# Designing a minibinder against a bacterial multidrug transporter

Target, a bacterial multidrug transporter (possibly just one domain): MAKILITGTHGVEDPTKAGLTFIAAKGAKEAGHDVTISLLGDATILMKSAVRDSIVPVGLSPLKEIFQFSVDNKMPIFI

Starting binder: DSIRYIIIEIVDDDDDGNDLIFVLIAVDDDGNRRRYTRRFRNAANAEDKIREFLRRVGERFDGDIDIIIQ

The predicted pose of the binder on its target:
Amino acid sequence: MAKILITGTHGVEDPTKAGLTFIAAKGAKEAGHDVTISLLGDATILMKSAVRDSIVPVGLSPLKEIFQFSVDNKMPIFI
Amino acid sequence: DSIRYIIIEIVDDDDDGNDLIFVLIAVDDDGNRRRYTRRFRNAANAEDKIREFLRRVGERFDGDIDIIIQ
Repeated sequence: MAKILITGTHGVEDPTKAGLTFIAAKGAKEAGHDVTISLLGDATILMKSAVRDSIVPVGLSPLKEIFQFSVDNKMPIFI
Repeated sequence: DSIRYIIIEIVDDDDDGNDLIFVLIAVDDDGNRRRYTRRFRNAANAEDKIREFLRRVGERFDGDIDIIIQ
């Protein structure tokens, strides 16, 4: 088990990379690691539910679902 | 081989629509870089593939790790 900090820097301007921040966090958590998420720059808007609900990355789960996994698993999210 | 941080870059293949190319750069304490490239076709399984990839890379890690999505 490791402590992993996942840093995301993309928001609505790049839906795929916005989603991948939380997918990487989900993957690391499911692998048994201690996971913290940091949102910088354009990614900070993702804390607004209206923004998250509108983002469906190509080929990935809707952002609201992968974000909810982080919340349900009590992964801290910092701005 | 102590990895300090990981940079993940994503290259979108415009014409295919479903392909994602991951470029993962692992940087150790000495500043040495190891570059990994994976193409994910049919991204319906991308979440599971990312989880397994991070598990395998994570087995080589000791201590705290920063992962940066760029």

Every structure and binding effect described here is computed, and none has been measured.

## Serine in place of Ala44

The Ser44 variant is set against the reference, meaning the best design so far (here the starting binder), and its predicted binding is indistinguishable. Ala44, in the binder's helix, has no steady target contact, and serine only grazes target Gly59. Binder Arg51 stops packing against target Glu30, with no evident cost.

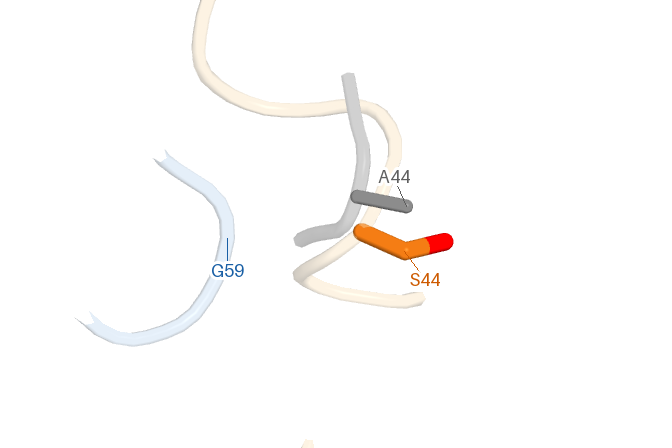
Serine in place of Ala44 near target Gly59, with the old side chain gray, the new one orange and target residues blue, as in all close-ups. The close-ups each come from a single predicted structure, whose polar contacts are dashed; some don't hold up in repeat predictions, and the text doesn't count them.

## Threonine in place of Gly17

According to the prediction, the Thr17 variant binds no differently from the reference. Neither residue steadily touches the target from this binder loop, which probably explains the tolerance. Elsewhere, binder Asp66 loses its packing against target Leu5.

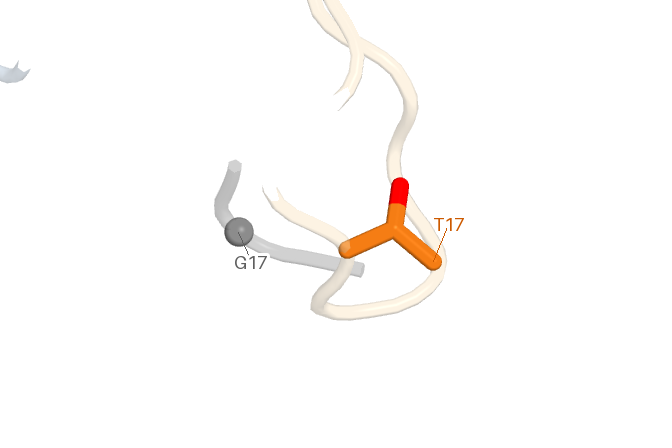
Threonine in place of Gly17, with no target residue close enough to draw.

## Leucine in place of Ile67

Carrying Leu67, the binder forms a predicted interaction that matches that of the reference. This position lies in the binder's fourth strand, which pairs with a target strand. Leucine keeps the backbone hydrogen bonds to target Leu5 and Thr7 and the packing on Ile6, but gives up Ile4. Either hydrophobic shape seems adequate.

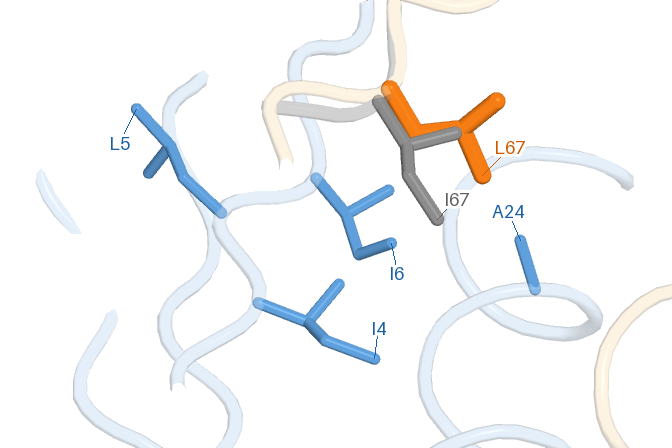
Leucine in place of Ile67, with target Ile4, Leu5, Ile6 and Ala24.

## Glutamine in place of Ile65

In the model, Gln65 renders the binder no more or less sticky than the reference. Ile65, also in the fourth strand, makes backbone hydrogen bonds with target Lys3 and Leu5, whereas glutamine only brushes Ala2 and Lys3. Binder Asp66 and Ile69 lose contacts too. These losses leave the even outcome unexplained.

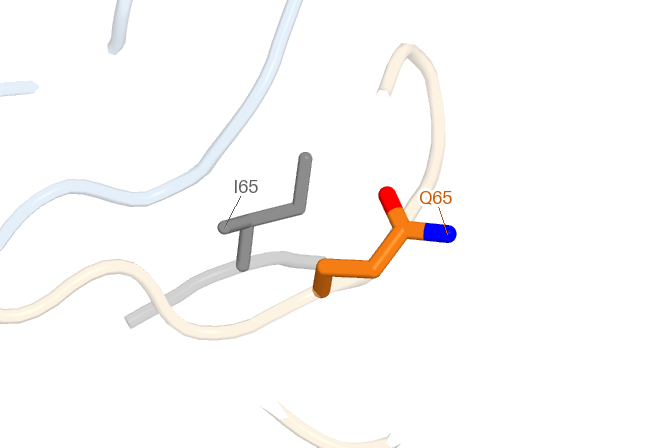
Glutamine in place of Ile65, with no target residue near enough to show.

## Tyrosine in place of Leu20

Per the model, Tyr20 probably does not alter affinity. From the binder's second strand, leucine skims target Thr16 and Leu60, and tyrosine skims Val58 instead. The ring finds little to pack against, and binder Glu47 loses its hydrogen bond to the backbone of target Ser61.

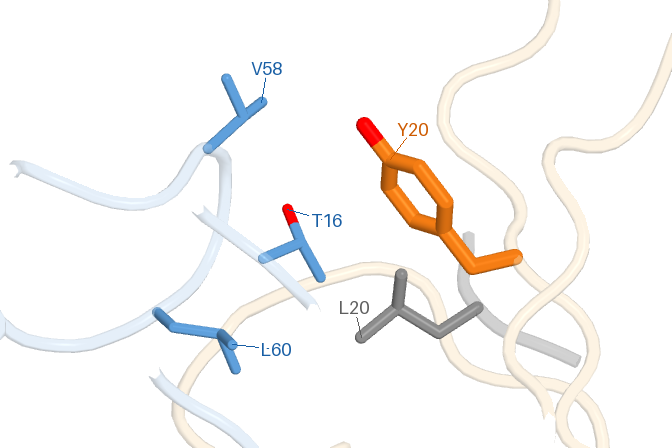
Tyrosine in place of Leu20, with target Thr16, Val58 and Leu60.

## Aspartate in place of Glu47, asparagine in place of Asp66, serine in place of Ile68

Set against the reference, this triple variant shows comparable predicted binding. In the binder's helix, the shorter acid at 47 still hydrogen-bonds to target Ser61 and packs on Ile23, while trading target Ile66 for Leu60. In the fourth strand, Asn66 still rests on target Leu5, and Ser68, like isoleucine, only grazes Thr7. Preserving most contacts may be why the combination is tolerated.

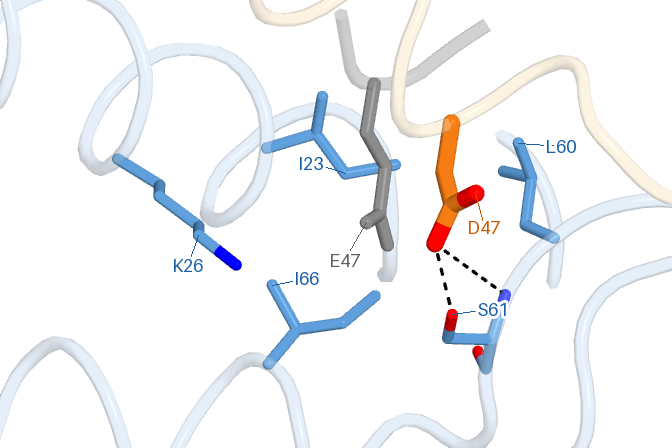
Aspartate in place of Glu47, with target Ile23, Leu60, Ser61 and Ile66.

## Methionine in place of Arg51

The prediction has the Met51 variant binding about as well as the reference. Arg51, in the binder's helix, forms a salt bridge with target Glu30. Uncharged methionine gives this up and packs against target Ile23 and Lys26, while binder Ile50 loses Ile23. The salt bridge appears replaceable, perhaps because nonpolar contact compensates.

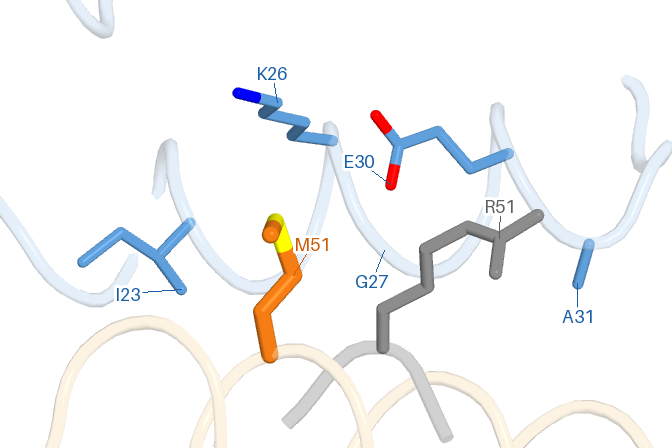
Methionine in place of Arg51, with target Ile23, Lys26 and Glu30.

## Methionine in place of Ile10

With Met10, the computed interaction is as strong as that of the reference. Ile10, in the binder's first strand, packs on target Lys17 and Leu20. Methionine keeps Lys17, adds a backbone hydrogen bond to it, and exchanges Leu20 for Thr16, apparently an even trade.

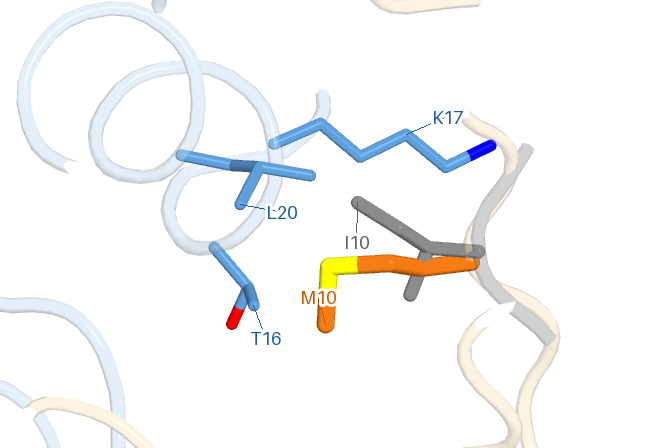
Methionine in place of Ile10, with target Thr16, Lys17 and Leu20.

## Glutamate in place of Gln70

Glu70 leaves the modelled binder about as sticky as the reference. The binder's last residue hydrogen-bonds to target Lys17 through its backbone in both versions. Such a bond needs no particular side chain, and the added charge forms no salt bridge.

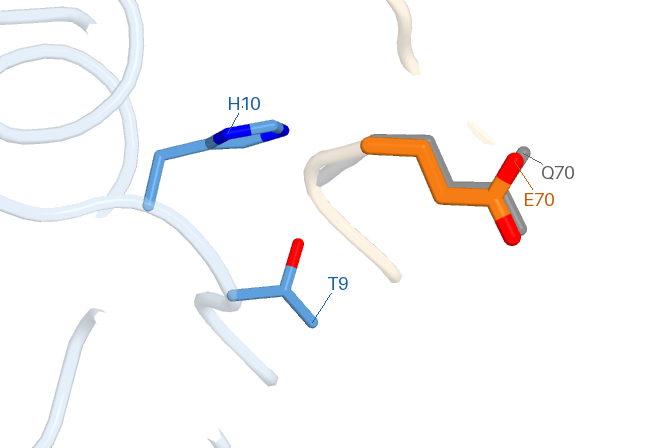
Glutamate in place of Gln70, with target Thr9 and His10.

## Arginine in place of Glu47, arginine in place of Ile65, isoleucine in place of Gln70

Per the model, these mutations probably lower affinity relative to the reference. The variant has no reliable docked structure, so its contacts cannot be read. In the reference, Glu47 hydrogen-bonds to target Ser61, Ile65 pairs with the target strand, and Gln70 reaches Lys17. Positive charge near target Lys26 or Lys3 could be unfavorable, but no single mutation can be blamed.

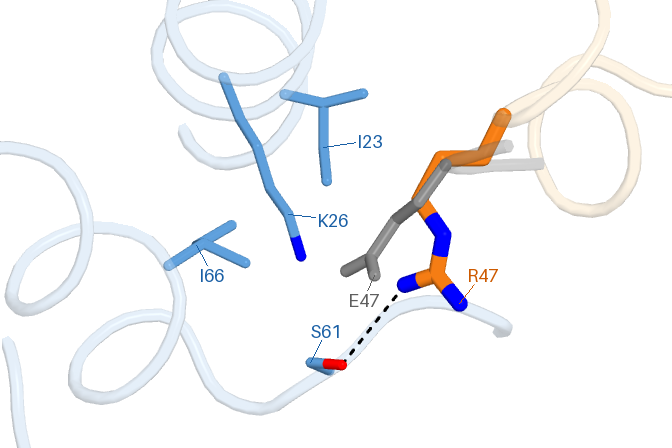
Arginine in place of Glu47, with target Ile23, Lys26, Ser61 and Ile66.

## Lysine in place of Glu47, arginine in place of Ile50, glutamate in place of Asp66

This variant is set against the reference, and its predicted binding is inferior. The model cannot place it on the target with confidence. In the reference, Glu47 and Ile50 both pack on target Ile23, and Asp66 on Leu5. Putting positive charges against a nonpolar patch is a plausible cause, though the mutations are not tested separately.

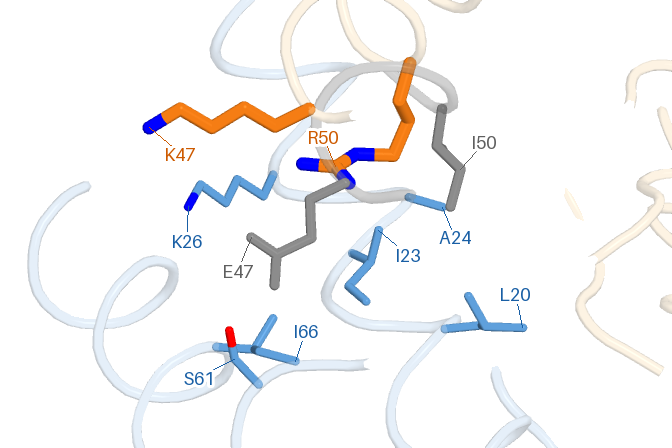
Lysine in place of Glu47 and arginine in place of Ile50, with target Leu20, Ile23, Lys26 and Ser61.

## Phenylalanine in place of Leu54

According to the prediction, the Phe54 variant binds far better than the reference, and it becomes the new reference. Both side chains pack from the binder's helix onto target Ala24. Alanine's small size leaves room on a helix surface, which a broad ring may fill better than leucine. Binder Ile10 and Asp64 gain hydrogen bonds to target Lys17 and Lys3, while Ile69 and Gln70 lose contacts. These shifts alone do not explain so large a gain.

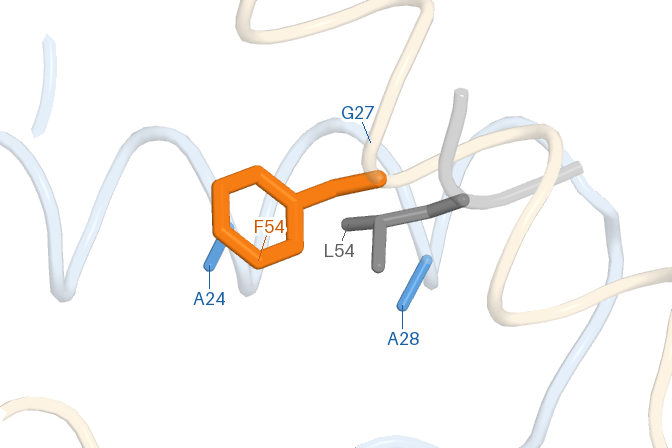
Phenylalanine in place of Leu54, with target Ala24, Gly27 and Ala28.

## Isoleucine in place of Leu20

Carrying Ile20, the binder is predicted to match the new reference. Binder Leu20 now packs on target Thr16, and isoleucine makes only glancing contact there. As with tyrosine earlier, this position seems undemanding.

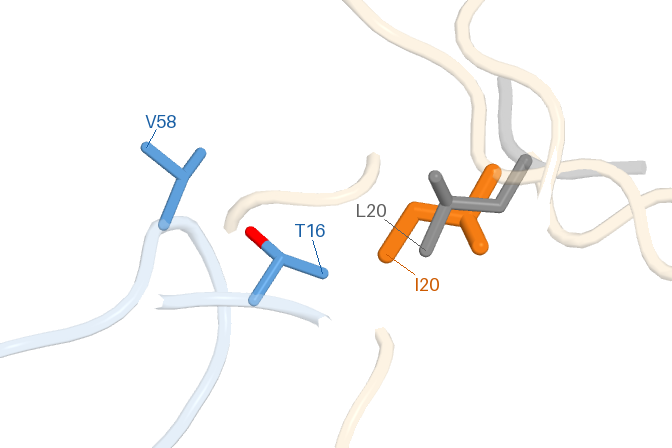
Isoleucine in place of Leu20, with target Thr16 and Val58.

## Valine in place of Ile65

In the computation, Val65 makes the binder neither more nor less sticky than the reference. Valine is also branched at its beta carbon, a shape that suits strands. It retains the backbone hydrogen bonds with target Lys3 and Leu5 and the packing on Ile4.

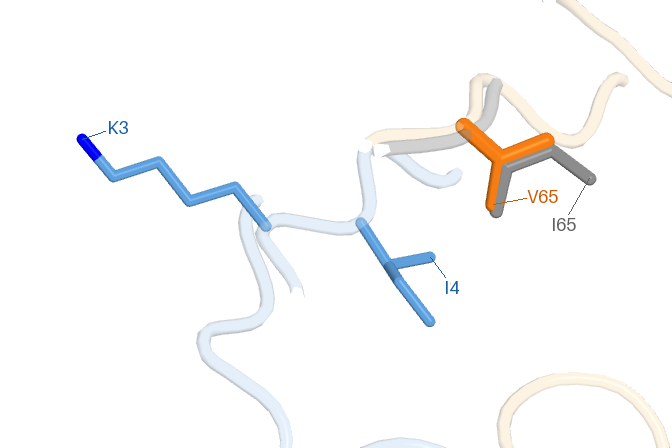
Valine in place of Ile65, with target Lys3 and Ile4.

## Aspartate in place of Asn45

Per the model, Asp45 probably boosts affinity over the reference, and it is carried forward alongside Phe54. Neither residue at this position in the binder's helix steadily touches the target. Elsewhere, binder Ile8, Ile10 and Leu20 gain packing on target Leu20, Thr16 and Val58 respectively, while contacts from Ile10 to Lys17 and from Glu47 to Leu60 disappear. Aspartate often stabilizes the start of a helix, so an indirect effect is possible, but the contacts establish no cause.

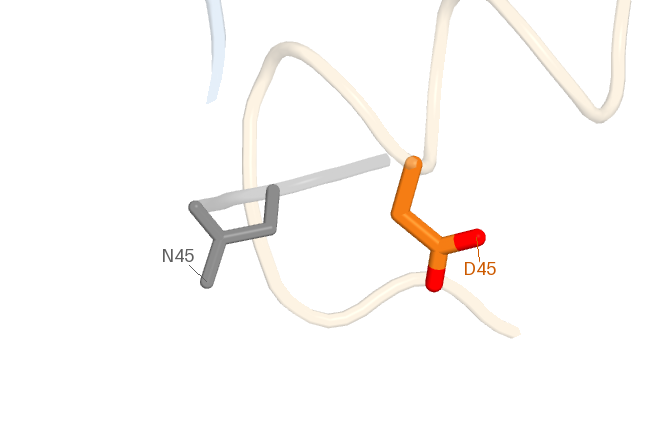
Aspartate in place of Asn45, with no target residue within drawing range.

## Histidine in place of Phe40, valine in place of Phe54, tyrosine in place of Ile65

Compared with the reference, this variant's predicted binding is far inferior. Phe40, in the binder's third strand, packs on target Leu60, a contact histidine loses. Phe54 by now spans target Ile4, Ala24, Gly27, Ala28 and His33, and the smaller valine reaches neither Ile4 nor His33. Tyr65 packs on target Ile4 but loses Ala2 and the backbone pairing with Lys3. Losing the ring at 54 fits the earlier result there, yet all three mutations may contribute.

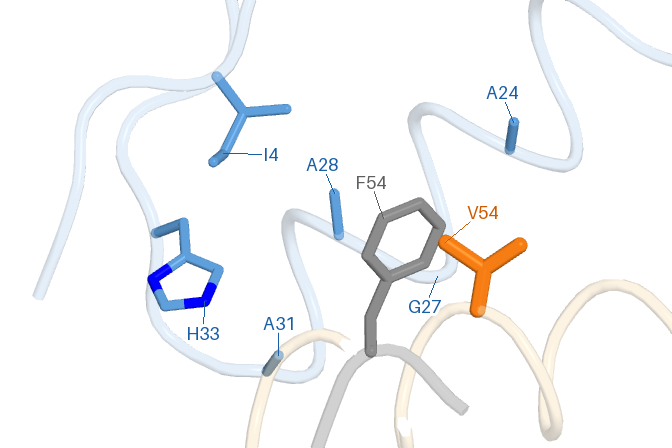
Valine in place of Phe54, with target Ile4, Ala24, Gly27, Ala28 and His33.

## Tyrosine in place of Phe40

The prediction is that the Tyr40 variant binds worse than the reference. The ring still packs on target Leu60, but binder Ala43 loses its backbone hydrogen bond with target Gly59. The added hydroxyl may crowd this target loop or sit poorly in nonpolar surroundings.

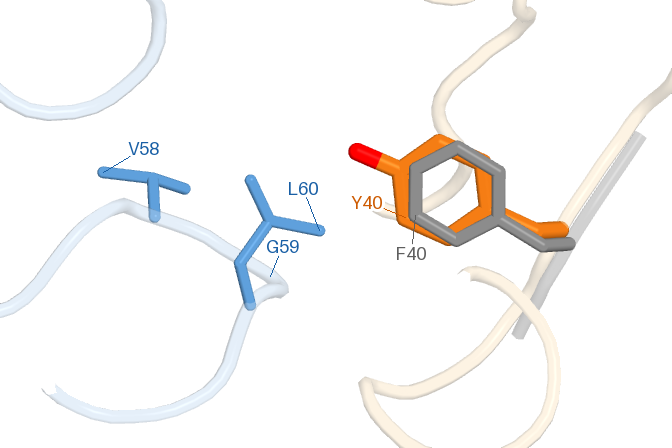
Tyrosine in place of Phe40, with target Val58, Gly59 and Leu60.

## Threonine in place of Glu9, valine in place of Ile65, valine in place of Ile67

Carrying these mutations, the binder forms a stronger predicted interaction than the reference, and all three are kept. Thr9, in the first strand, only grazes target Lys17 and Leu20, much as glutamate grazes Leu20. Both valines preserve the strand pairing, and Val67 still packs on target Ile4 and Ile6. Val65 no longer packs on target Ala2, and Phe54 no longer on His33, but binder Phe61 settles against both and against Ile4. That new packing may explain the gain. Val65 alone makes no predicted difference on an earlier reference, and credit here belongs to the combination.

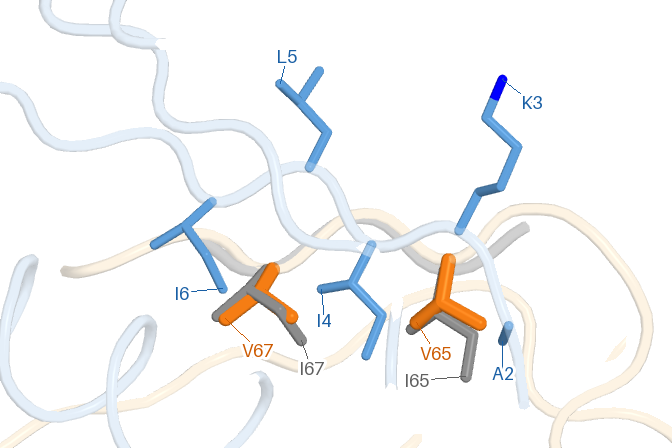
Valines in place of Ile65 and Ile67, with target Ala2, Lys3, Ile4, Leu5 and Ile6.

## Arginine in place of Asp64

Arg64 renders the modelled binder no more or less sticky than the reference, and it is not kept. Either residue only brushes target Lys3 from the fourth strand, so the charge reversal may matter little. Binder Phe61 loses its packing on target Ala2, Ile4 and His33, which casts doubt on that packing as the source of the previous gain.

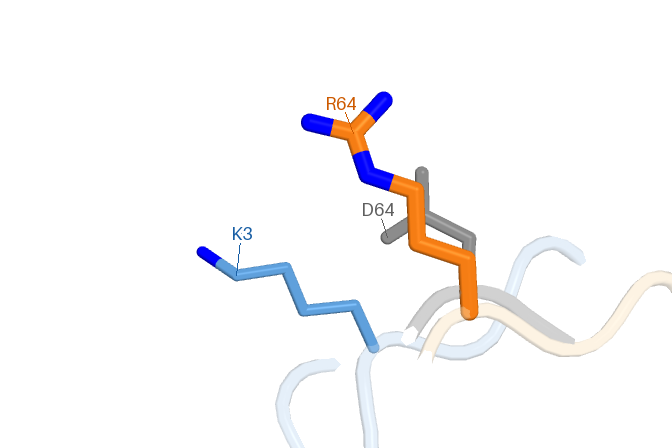
Arginine in place of Asp64, with target Lys3.

## What the predictions favor

The best design carries Thr9, Asp45, Phe54, Val65 and Val67. It has a confidently modelled interface and is predicted to bind far better than the starting binder.

Final binder: DSIRYIIITIVDDDDDGNDLIFVLIAVDDDGNRRRYTRRFRNAADAEDKIREFFRRVGERFDGDVDVIIQ

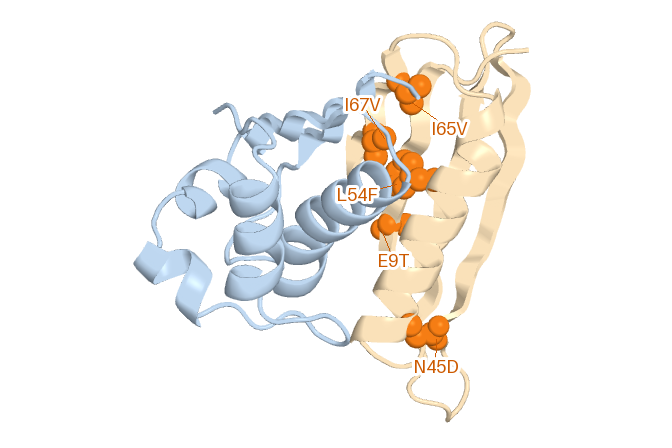
The final complex, with the target pale blue, the binder pale orange and side chains that differ from the start as orange spheres.

The predictions favor a binder that pairs with the target's strand and covers the neighboring helix. Backbone hydrogen bonds from binder positions 63, 65, 67 and 69 run along target Lys3, Leu5 and Thr7. Valine or isoleucine suits 65, and a branched hydrophobic residue suits 67, against target Ile4 and Ile6.

On the target helix, the clearest preference is for phenylalanine at binder position 54, over Ala24, Gly27 and Ala28. Binder Ile8, Ile10 and Phe22 cover target Leu20, and Ile50 covers Ile23. An acid fits 47, where the final glutamate hydrogen-bonds to target Ser61 and forms a salt bridge with Lys26. Position 51 accepts arginine or methionine. Phenylalanine is favored at 40, against target Leu60, and aspartate at 45 despite having no steady target contact.

The predictions argue against tyrosine at 40. They also caution against positive charge at 47 or 50, a small side chain at 54, histidine at 40, and arginine or tyrosine at 65, although these warnings rest on variants with several mutations at once.